The target is the 60S ribosome subunit biogenesis protein NIP7 pre-PUA domain-containing protein.

Target sequence: MKRIKSRDVYAMLEYYGIKKRINAIFFVTEGGKVFMIPEYIDIPAKIYSVGLCIGKIEKEGFRFTIEGAQIFYNLATKQILELNDEQLYDWVRGINTKVNVKDGYYILKYKDDIVGGGKVKNGVLWNFVKKNRRIKKL

Starting antibody Fv, numbered sequentially along each chain: VH: EVQLLQSGAELVRPGALVKLSCKASGFIYTNYTIHWVKQRPEQGLEWFGWISMLNGAVIYDPKFQGKASITADTSSNTAYLQLSSLTSEDTAVYYCAGRDRKNPGKVYWGQGTSVTVSS VL: DVLMTQTPLSLPVSLGDQASISCRSSQSLLHIFGIYAIEWYLQKPGQSPKLLIYKVSKLASGVPDRFSGSGSGTDFTLKISRVEAEDLGVYYCFQRDFVPGTFGGGTKLEIK

Here is the predicted structure of the unmutated complex.
């Protein structure tokens, strides 16, 4: 894991219309996972040493984790995809779902909740919910 | 007891460069940050950024990036603020402030360094 | 930048009065992990600033309990229950949720 300059992180976040910067430093793994370490927050010491994973650098763009999406949602001005009831049901079950938006990366919203970050390709929202977080039935 | 000792007053000409120092002593925990703050005469406080004294990571106010350079020598517990291309607007007192990442209620201020830019 | 607007700019008091200083942010501050990074400082003439309040409402070490802080979202308040001579000076609020960290313009607490 190595330091990444804040400006390089925010250059990627500009895709979501994010212009304001959180008071934190950033690291990146060889696999492209981006971690954020705030100046200080009253949180467990382990998180202080490794930070919070906010997303992943992929070939075609930056994809938020649910944690990153929740933190940065209020700073974002675009690339917000509102899910309907059926799309949310698919999302939480780990099922790819059809959407009517341009290909790209999105912060996913359902009503007042931020439910993750996702990639749309060919009218399909691809699911990155980890298996142990999936709801097998509602 | 934590103390921050700043370098002495500076009288410099416009266009010059100055490097201010802030030496920290008495931090029990090594993961601390040094912040730099500007105060023009009879005006408010303006934050420049901070440096981690553990790993040298720096956060700047974008407006001062290029004007200000924040560095550290962590082996001597000394942070530096370098100001370039000085103008009369840079005439101010410059404070350093030390913050312990595990104790947010304790902030330690240096005594301030007066910088006067005169033609 | 997050603009921190303090009111009033000048607050004349008699010793023993209650004092209240308001700080309003130009946007909702982050409530990350249930914490706002709002601080209050006092600067006396010729001195460095001194931390009074951190995390909105927590007293810094050695600060008398006549000081209190409150607020959320965009609206934050510092109160002094009984002003003493040692409380005179300029008060600043400060947010450090966002880069750049920003101070309010200051409130001068002074004798009538």
């Amino acid at each position: 894991m190595k330091r990444i300059k804040s400006r390089d992180v925010y250059a990627m976040l500009e895709y979501y219309g994010i212009k304001k910067r959180i008071n934190a430093i950033f690291f990146v793994t060889e696999g492209g996972k981006v971690f954020m370490i705030p100046e200080y927050i009253d949180i467990p010491a382990k998180i202080y040493s490794v930070g919070l994973c906010i997303g992943k650098i992929e070939k075609e763009g930056f994809r938020f984790t649910i944690e990153g999406a929740q933190i940065f949602y209020n700073l974002a001005t675009k690339q917000i995809l509102e899910l309907n009831d059926e799309q949310l049901y698919d999302w939480v079950r780990g099922i790819n779902t059809k959407v009517n938006v341009k290909d790209g990366y999105y912060i996913l919203k359902y009503k007042d909740d931020i439910v993750g970050g996702g990639k749309v390709k060919n009218g399909v929202l691809w699911n990155f919910v980890k298996k142990n977080r999936r709801i097998k039935k509602l | 007891e934590v103390q921050l000792l700043q370098s002495g007053a500076e009288l410099v000409r416009p266009g010059a460069l100055v490097k201010l120092s802030c030496k920290a002593s008495g931090f029990i925990y090594t993961n601390y940050t040094i912040h730099w703050v500007k105060q023009r005469p009879e005006q408010g406080l303006e934050w420049f950024g901070w440096i981690s004294m553990l790993n040298g990571a720096v956060i700047y106010d974008p407006k001062f990036q290029g004007k200000a350079s924040i560095t550290a020598d962590t082996s001597s517990n000394t942070a530096y603020l370098q100001l370039s291309s000085l103008t009369s607007e840079d005439t101010a007192v410059y404070y350093c402030a030390g913050r312990d990442r595990k104790n947010p209620g304790k902030v330690y201020w240096g005594q301030g360094t007066s910088v006067t830019v005169s033609s | 930048d997050v603009l921190m607007t303090q009111t009033p700019l000048s607050l004349p008091v008699s010793l023993g009065d209650q004092a209240s200083i308001s700080c309003r942010s130009s946007q909702s501050l982050l409530h990350i992990f249930g914490i706002y990074a709002i601080e209050w400082y006092l600067q006396k003439p010729g001195q460095s600033p001194k931390l009074l309040i951190y995390k909105v409402s927590k007293l810094a070490s050695g600060v008398p309990d006549r000081f209190s802080g409150s607020g959320s979202g965009t609206d934050f308040t510092l109160k002094i229950s009984r002003v003493e001579a040692e409380d005179l000076g300029v008060y600043y609020c400060f947010q450090r949720d966002f880069v750049p960290g920003t101070f309010g313009g200051g409130t001068k607490l002074e004798i009538k």

All structures here, and all verdicts on whether a mutation helps, hurts or leaves binding alone, are computed rather than measured.

Trial 1 combines light-chain p.Ile35Leu, p.Arg96Tyr and p.Val99Ile, and this variant's predicted bond with the target is weaker than that of the parent, meaning the best design so far. In the parent's light chain, Ile35 rests on target Asp42, Arg96 salt-bridges target Glu39 and hydrogen-bonds to target Tyr40, and Val99 pairs backbones with target Arg21. The variant cannot be placed reliably, so the cause stays open.

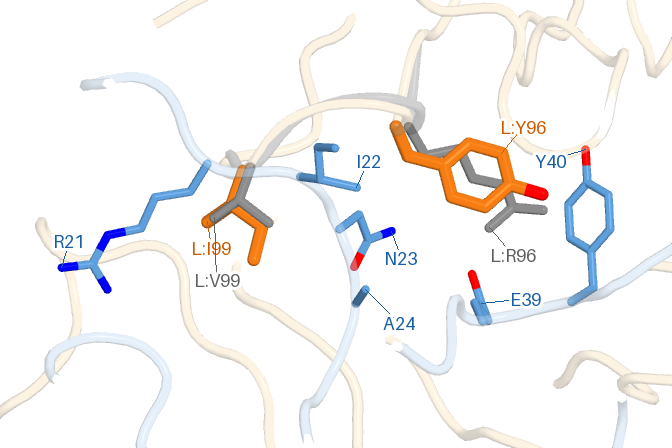
Light-chain p.Val99Ile and p.Arg96Tyr, with old side chains gray, new ones orange, and target residues including Arg21, Asn23, Glu39 and Tyr40 blue. Here and below, any dashes link polar atoms that lie close in one sampled model; some don't hold up in repeat predictions, and the text doesn't count them.

Trial 2 is light-chain p.Phe33Met, p.Arg96Ser and p.Val99Lys: predicted binding deteriorates. Besides changing positions 96 and 99 again, it removes an aromatic ring from target Ile43 and Leu52. No dependable model shows what the replacements do.

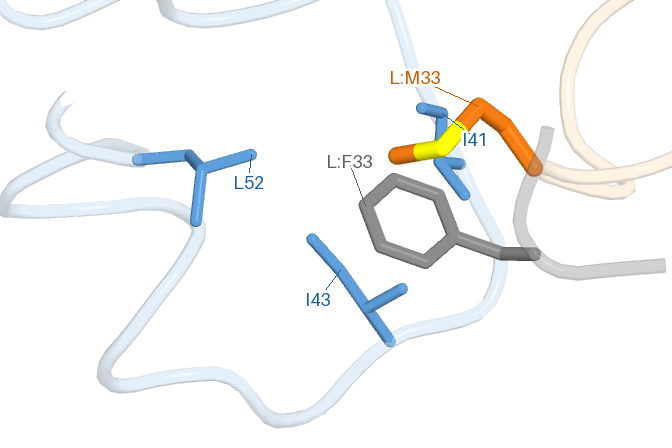
Light-chain p.Phe33Met, overlaid on the parent's pose, near target Ile41, Ile43 and Leu52.

With heavy-chain p.Thr33Tyr and p.Ala57Trp in trial 3, the modelled hold on the target is about unchanged. Position 33 trades a hydrogen bond to target Glu39 for packing, while the tryptophan keeps alanine's contacts with target Arg3 and Ile25 and adds Phe27. A loss and a gain may cancel, but neither is isolated. The parent stays.

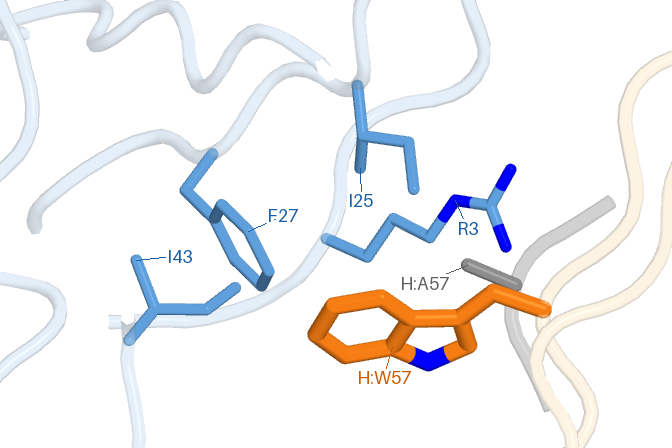
Heavy-chain p.Ala57Trp with target Arg3, Ile25 and Phe27.

In trial 4's heavy-chain p.Asn55Tyr variant, the predicted bond is stronger. Asparagine only grazes target Ile25 and Phe27, whereas tyrosine lies against them and target Ile37, with a backbone hydrogen bond to target Arg3. An aromatic ring probably covers these hydrophobic strand residues better than a short polar amide can. This becomes the parent.

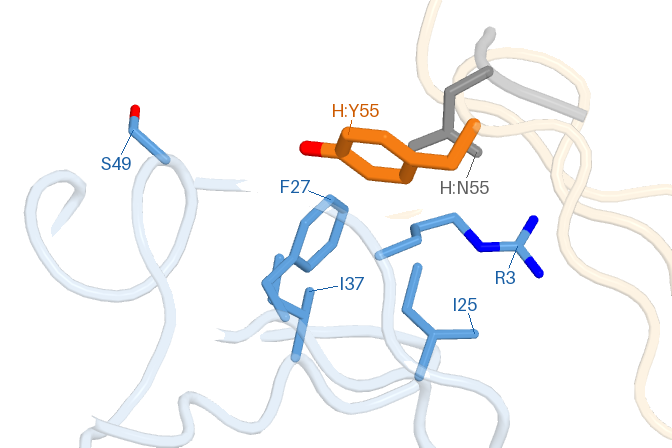
Heavy-chain p.Asn55Tyr with target Arg3, Ile25, Phe27 and Ile37.

Trial 5 brings heavy-chain p.Ala57Glu and p.Lys102Val with light-chain p.Phe98Glu: computed binding deteriorates sharply. The parent's alanine touches target Arg3 and Ile25, its lysine skims target Tyr48, and its phenylalanine lies on target Lys20 and Leu75. Placing carboxylates against partly hydrophobic surfaces may be costly, though there is no trustworthy pose to check.

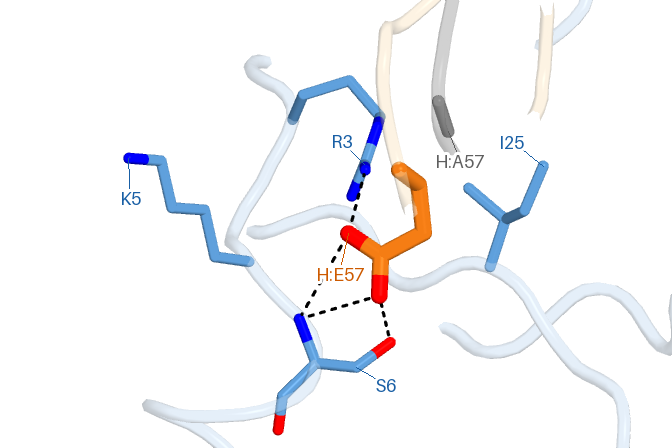
Heavy-chain p.Ala57Glu with target Arg3, Lys5, Ser6 and Ile25.

With heavy-chain p.Ile59Trp alone in trial 6, the predicted hold loosens greatly. This CDR-H2 isoleucine lightly brushes target Ser6, Asn23, Ala24 and Ile25, and the variant finds no convincing fit. My inference is that the site lacks room for an indole.

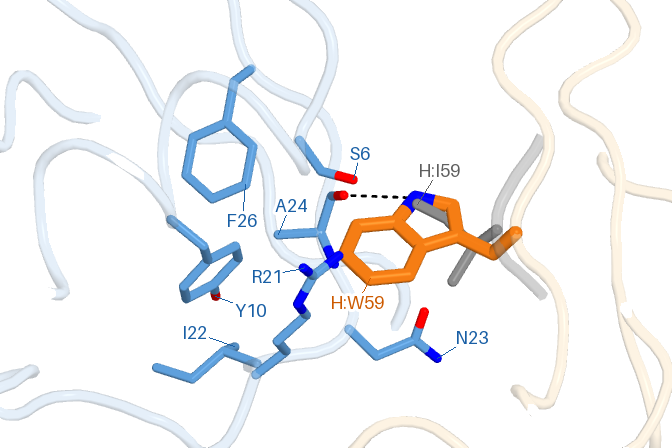
Heavy-chain p.Ile59Trp with target Ser6, Tyr10, Asn23 and Ala24.

In trial 7's heavy-chain p.Ala57Leu variant, the bond is expected to be weaker. Leucine retains alanine's contacts with target Arg3 and Ile25 and reaches Phe27, as tryptophan does. The contacts don't explain the decline, but touching more of the target is evidently not enough.

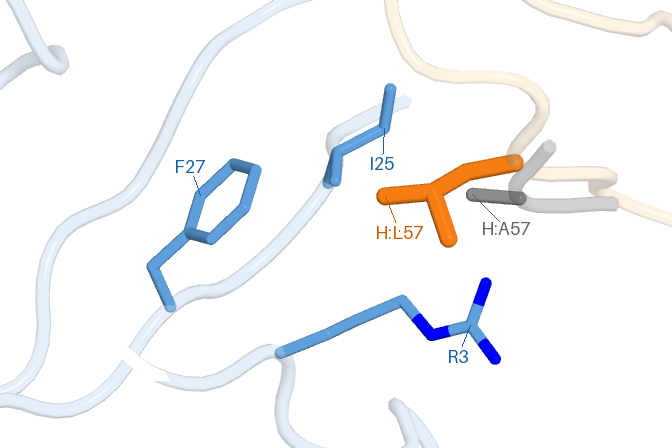
Heavy-chain p.Ala57Leu with target Arg3, Ile25 and Phe27.

Trial 8 is heavy-chain p.Asn31Gly and p.Ile59Leu plus light-chain p.Arg96Lys: predicted binding worsens. Heavy-chain position 31 makes no lasting contact either way, and the leucine settles against target Asn23. The lysine still lies on target Tyr40 but lacks arginine's salt bridge to target Glu39. Heavy-chain Trp50 also loses its packing with target Asn23, so several explanations compete.

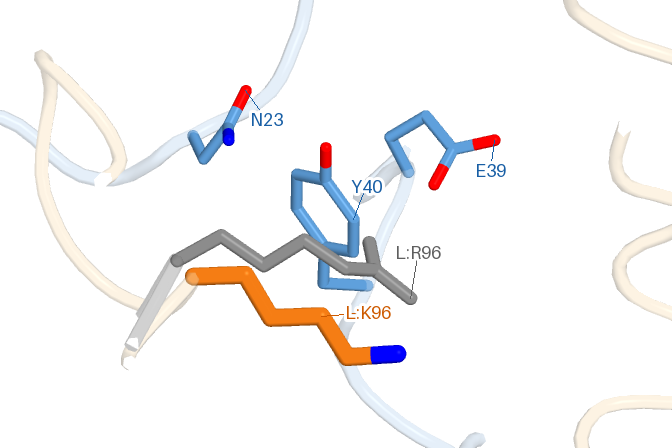
Light-chain p.Arg96Lys with target Asn23, Glu39 and Tyr40.

With heavy-chain p.Pro104Ala and light-chain p.Phe98Lys in trial 9, the modelled hold loosens dramatically. The proline has no persistent target contact, the phenylalanine covers target Lys20 and Leu75, and the variant's placement is uncertain. Both charged replacements of light-chain Phe98 accompany large losses, suggesting that its hydrophobic ring matters, although neither is tested alone.

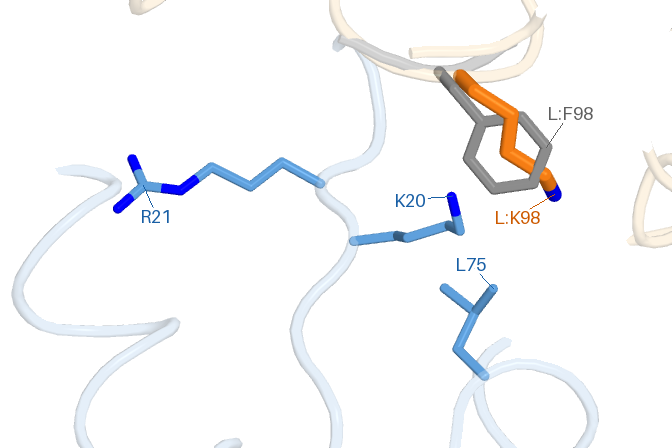
Light-chain p.Phe98Lys, overlaid on the parent's pose, near target Lys20, Arg21 and Leu75.

In trial 10's variant, heavy-chain p.Gly56Arg with light-chain p.Arg96Tyr, the predicted bond is about as strong as the parent's. The glycine's faint contact with target Arg3 goes, and the new arginine finds no stable partner. Tyrosine replaces the light-chain salt bridge with packing against target Glu39 and stays on target Tyr40. A positive charge at light-chain 96 therefore looks dispensable. Neither mutation is kept.

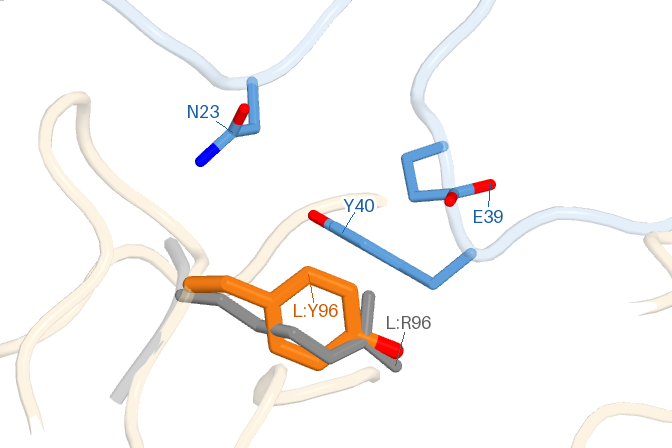
Light-chain p.Arg96Tyr with target Asn23, Glu39 and Tyr40.

Trial 11 pairs heavy-chain p.Val58Ala with light-chain p.Arg96Leu: computed binding improves. Heavy-chain position 58 has no consistent contact in either model. The leucine gives up arginine's contacts with target Glu39 and Tyr40, keeps the backbone hydrogen bond to target Asn23 and now packs there too. Meanwhile, target Glu39 loses its salt bridge to heavy-chain Arg99 and gains one to heavy-chain Arg101. Less crowding of positive charges might help, but the credit belongs to the pair, and both are carried forward.

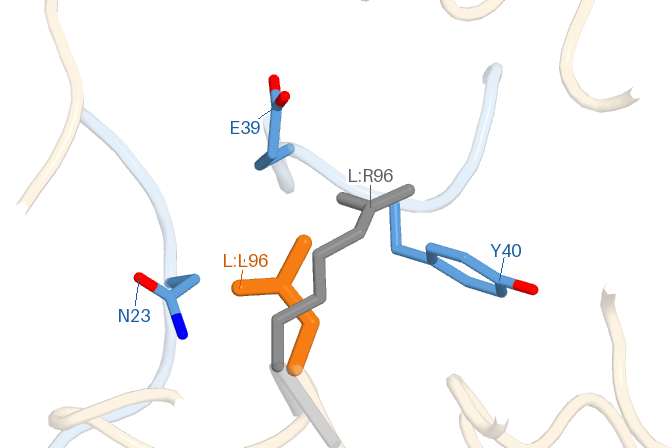
Light-chain p.Arg96Leu with target Asn23, Glu39 and Tyr40.

With heavy-chain p.Arg99Lys and light-chain p.Ile32Phe and p.Asp97Glu in trial 12, the predicted hold is essentially unchanged. The pose shifts, and the lysine leans on target Tyr40, which arginine only skims. Light-chain position 32 moves from target Ile41 and Ile71 to Ile22 and Leu75, while the glutamate loses aspartate's backbone pairing with target Asn23. This looks like an even exchange, and the parent stays.

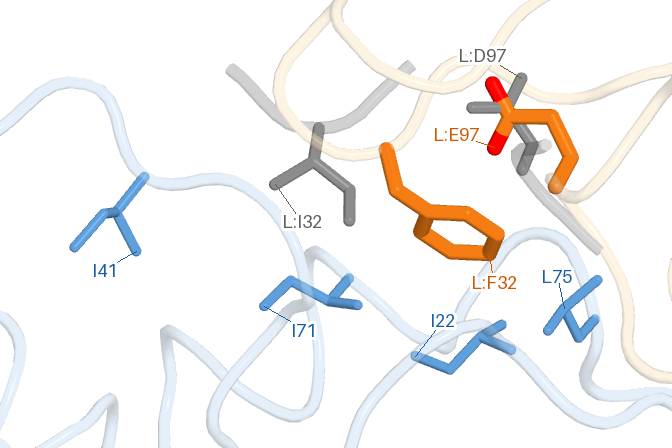
Light-chain p.Ile32Phe and p.Asp97Glu with target Ile22, Ile41, Ile71 and Leu75.

In trial 13's light-chain p.Leu96Met and p.Asp97Pro variant, the modelled bond is weaker. Both positions keep their backbone hydrogen bonds to target Asn23, but packing at 96 moves from that residue to target Glu39 and Tyr40. Target Asp42 loses contact with heavy-chain Arg101 and its salt bridge to heavy-chain Lys102, while gaining one to light-chain Lys55. These mixed changes offer no clear cause.

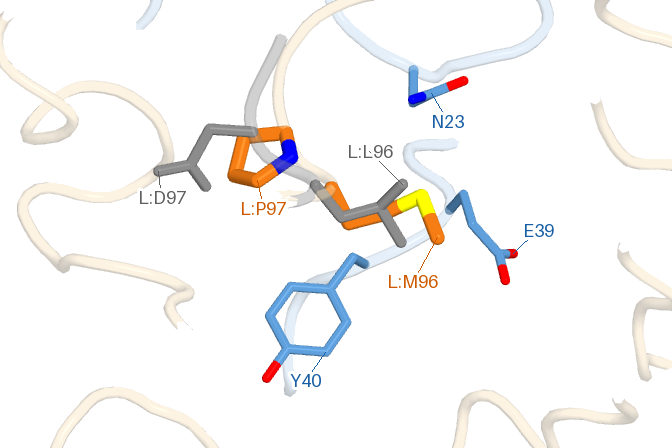
Light-chain p.Leu96Met and p.Asp97Pro with target Asn23, Glu39 and Tyr40.

Trial 14 is heavy-chain p.Asn31Asp and p.Pro104Leu with light-chain p.Gly101Leu: predicted binding improves. Heavy-chain position 31 remains out of steady contact. Heavy-chain Leu104 reaches target Tyr40, which proline does not, and light-chain Leu101 sits against target Asn23, which glycine hardly meets. Heavy-chain Arg99 also regains its salt bridge to target Glu39 as heavy-chain Arg101 loses its own. The leucines plausibly fill gaps beside these target loops, though their separate effects are unknown. All three mutations enter the parent.

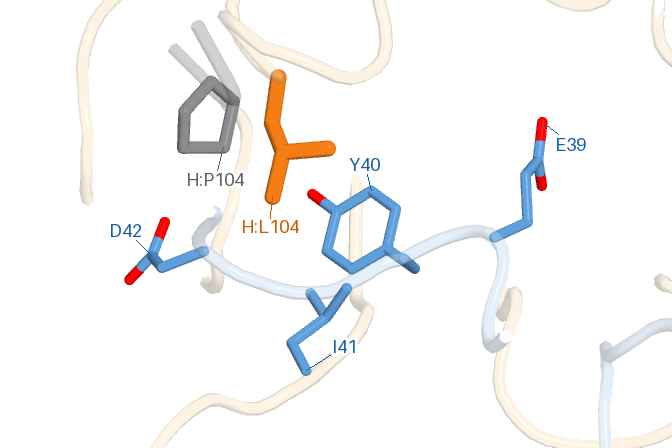
Heavy-chain p.Pro104Leu with target Glu39, Tyr40, Ile41 and Asp42.

With light-chain p.Ile35Phe, p.Ala37Asn and p.Tyr54His in trial 15, the computed hold loosens. The isoleucine spans target Tyr40, Ile41 and Asp42, but phenylalanine meets only Tyr40. Asparagine adds a hydrogen bond to that tyrosine, while framework position 54 loses its glancing contact with it. Narrower packing, along with the loss of heavy-chain Arg99's salt bridge, may outweigh the new bond.

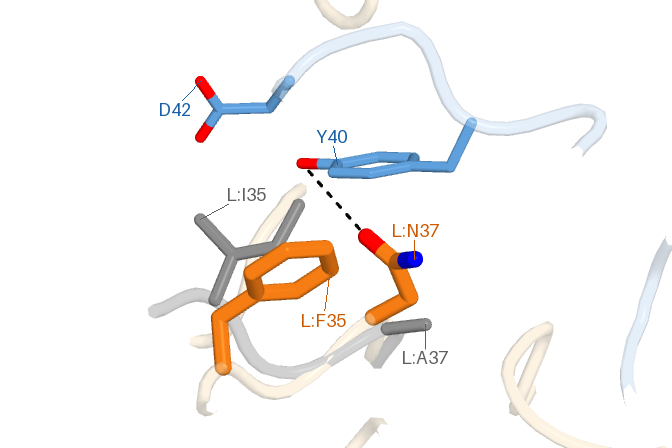
Light-chain p.Ile35Phe and p.Ala37Asn near target Tyr40 and Asp42, with the parent overlaid on the new pose.

In trial 16's variant, heavy-chain p.His35Pro with light-chain p.Tyr36Ser and p.Ala37Glu, the predicted bond is far weaker. Proline removes histidine's hydrogen bond to target Glu39, serine drops a marginal contact with target Tyr40, and glutamate takes alanine's place against that ring. Taking a partner from target Glu39 while adding negative charge nearby is a likely problem, and proline could also distort the antibody's backbone.

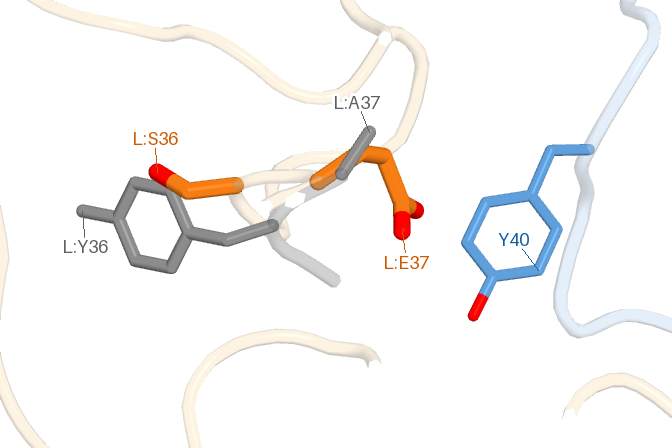
Light-chain p.Ala37Glu and p.Tyr36Ser with target Tyr40.

Trial 17 is heavy-chain p.Ile28Pro with light-chain p.Ile32Val: predicted binding holds roughly steady. Heavy-chain position 28 has no regular target partner before or after, and light-chain position 32 swaps target Ile22 for Ile71, apparently one hydrophobic contact for a comparable one. Neither mutation is kept.

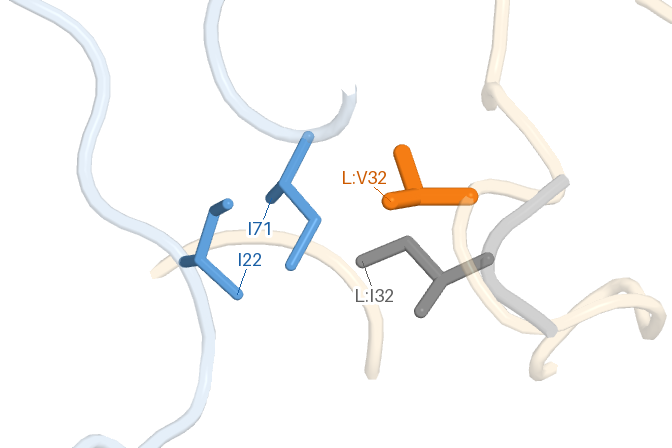
Light-chain p.Ile32Val with target Ile22 and Ile71.

The best design overall is the one from trial 14, with a confidently modelled interface and far better predicted binding than the start. It carries heavy-chain p.Asn31Asp, p.Asn55Tyr, p.Val58Ala and p.Pro104Leu, and light-chain p.Arg96Leu and p.Gly101Leu.

Final sequence: VH: EVQLLQSGAELVRPGALVKLSCKASGFIYTDYTIHWVKQRPEQGLEWFGWISMLYGAAIYDPKFQGKASITADTSSNTAYLQLSSLTSEDTAVYYCAGRDRKNLGKVYWGQGTSVTVSS VL: DVLMTQTPLSLPVSLGDQASISCRSSQSLLHIFGIYAIEWYLQKPGQSPKLLIYKVSKLASGVPDRFSGSGSGTDFTLKISRVEAEDLGVYYCFQLDFVPLTFGGGTKLEIK

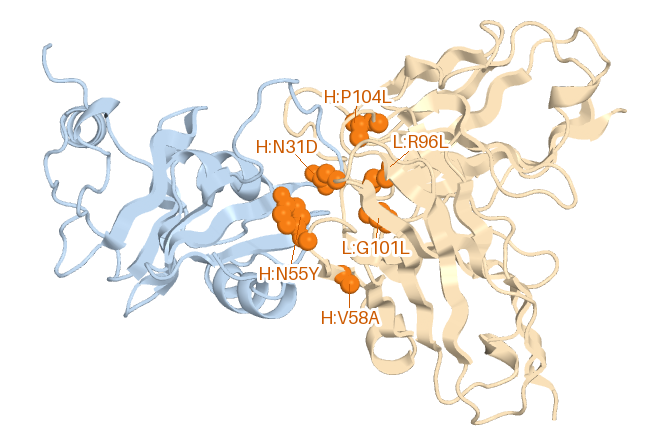
The final complex, with the target pale blue, the binder pale orange and side chains that differ from the start as orange spheres.

For this target, the predictions favor an aromatic side chain at heavy-chain 55 over target Ile25, Phe27 and Ile37, the only gain traced to a single mutation. Target Glu39 is best served by hydrogen-bonding and basic partners, here heavy-chain Thr33, His35, Arg99 and Arg101. Target Tyr40 suits aliphatic neighbors, namely heavy-chain Leu104 and light-chain Ile35, Ala37 and Leu96, plus a hydrogen bond from light-chain Glu39. Along target Arg21 to Asn23, the favored arrangement keeps the backbone hydrogen bonds of light-chain 96, 97 and 99, with heavy-chain Trp50 and light-chain Leu101 also meeting target Asn23. Light-chain Phe33 and Phe98 supply hydrophobic cover for target Leu52 and Leu75, respectively.

The predictions argue most directly against tryptophan at heavy-chain 59 and leucine at heavy-chain 57, where nothing tried improves on alanine. On the less certain evidence of combined mutations, they also discourage charge at light-chain 98, an acid at light-chain 37 and proline at heavy-chain 35.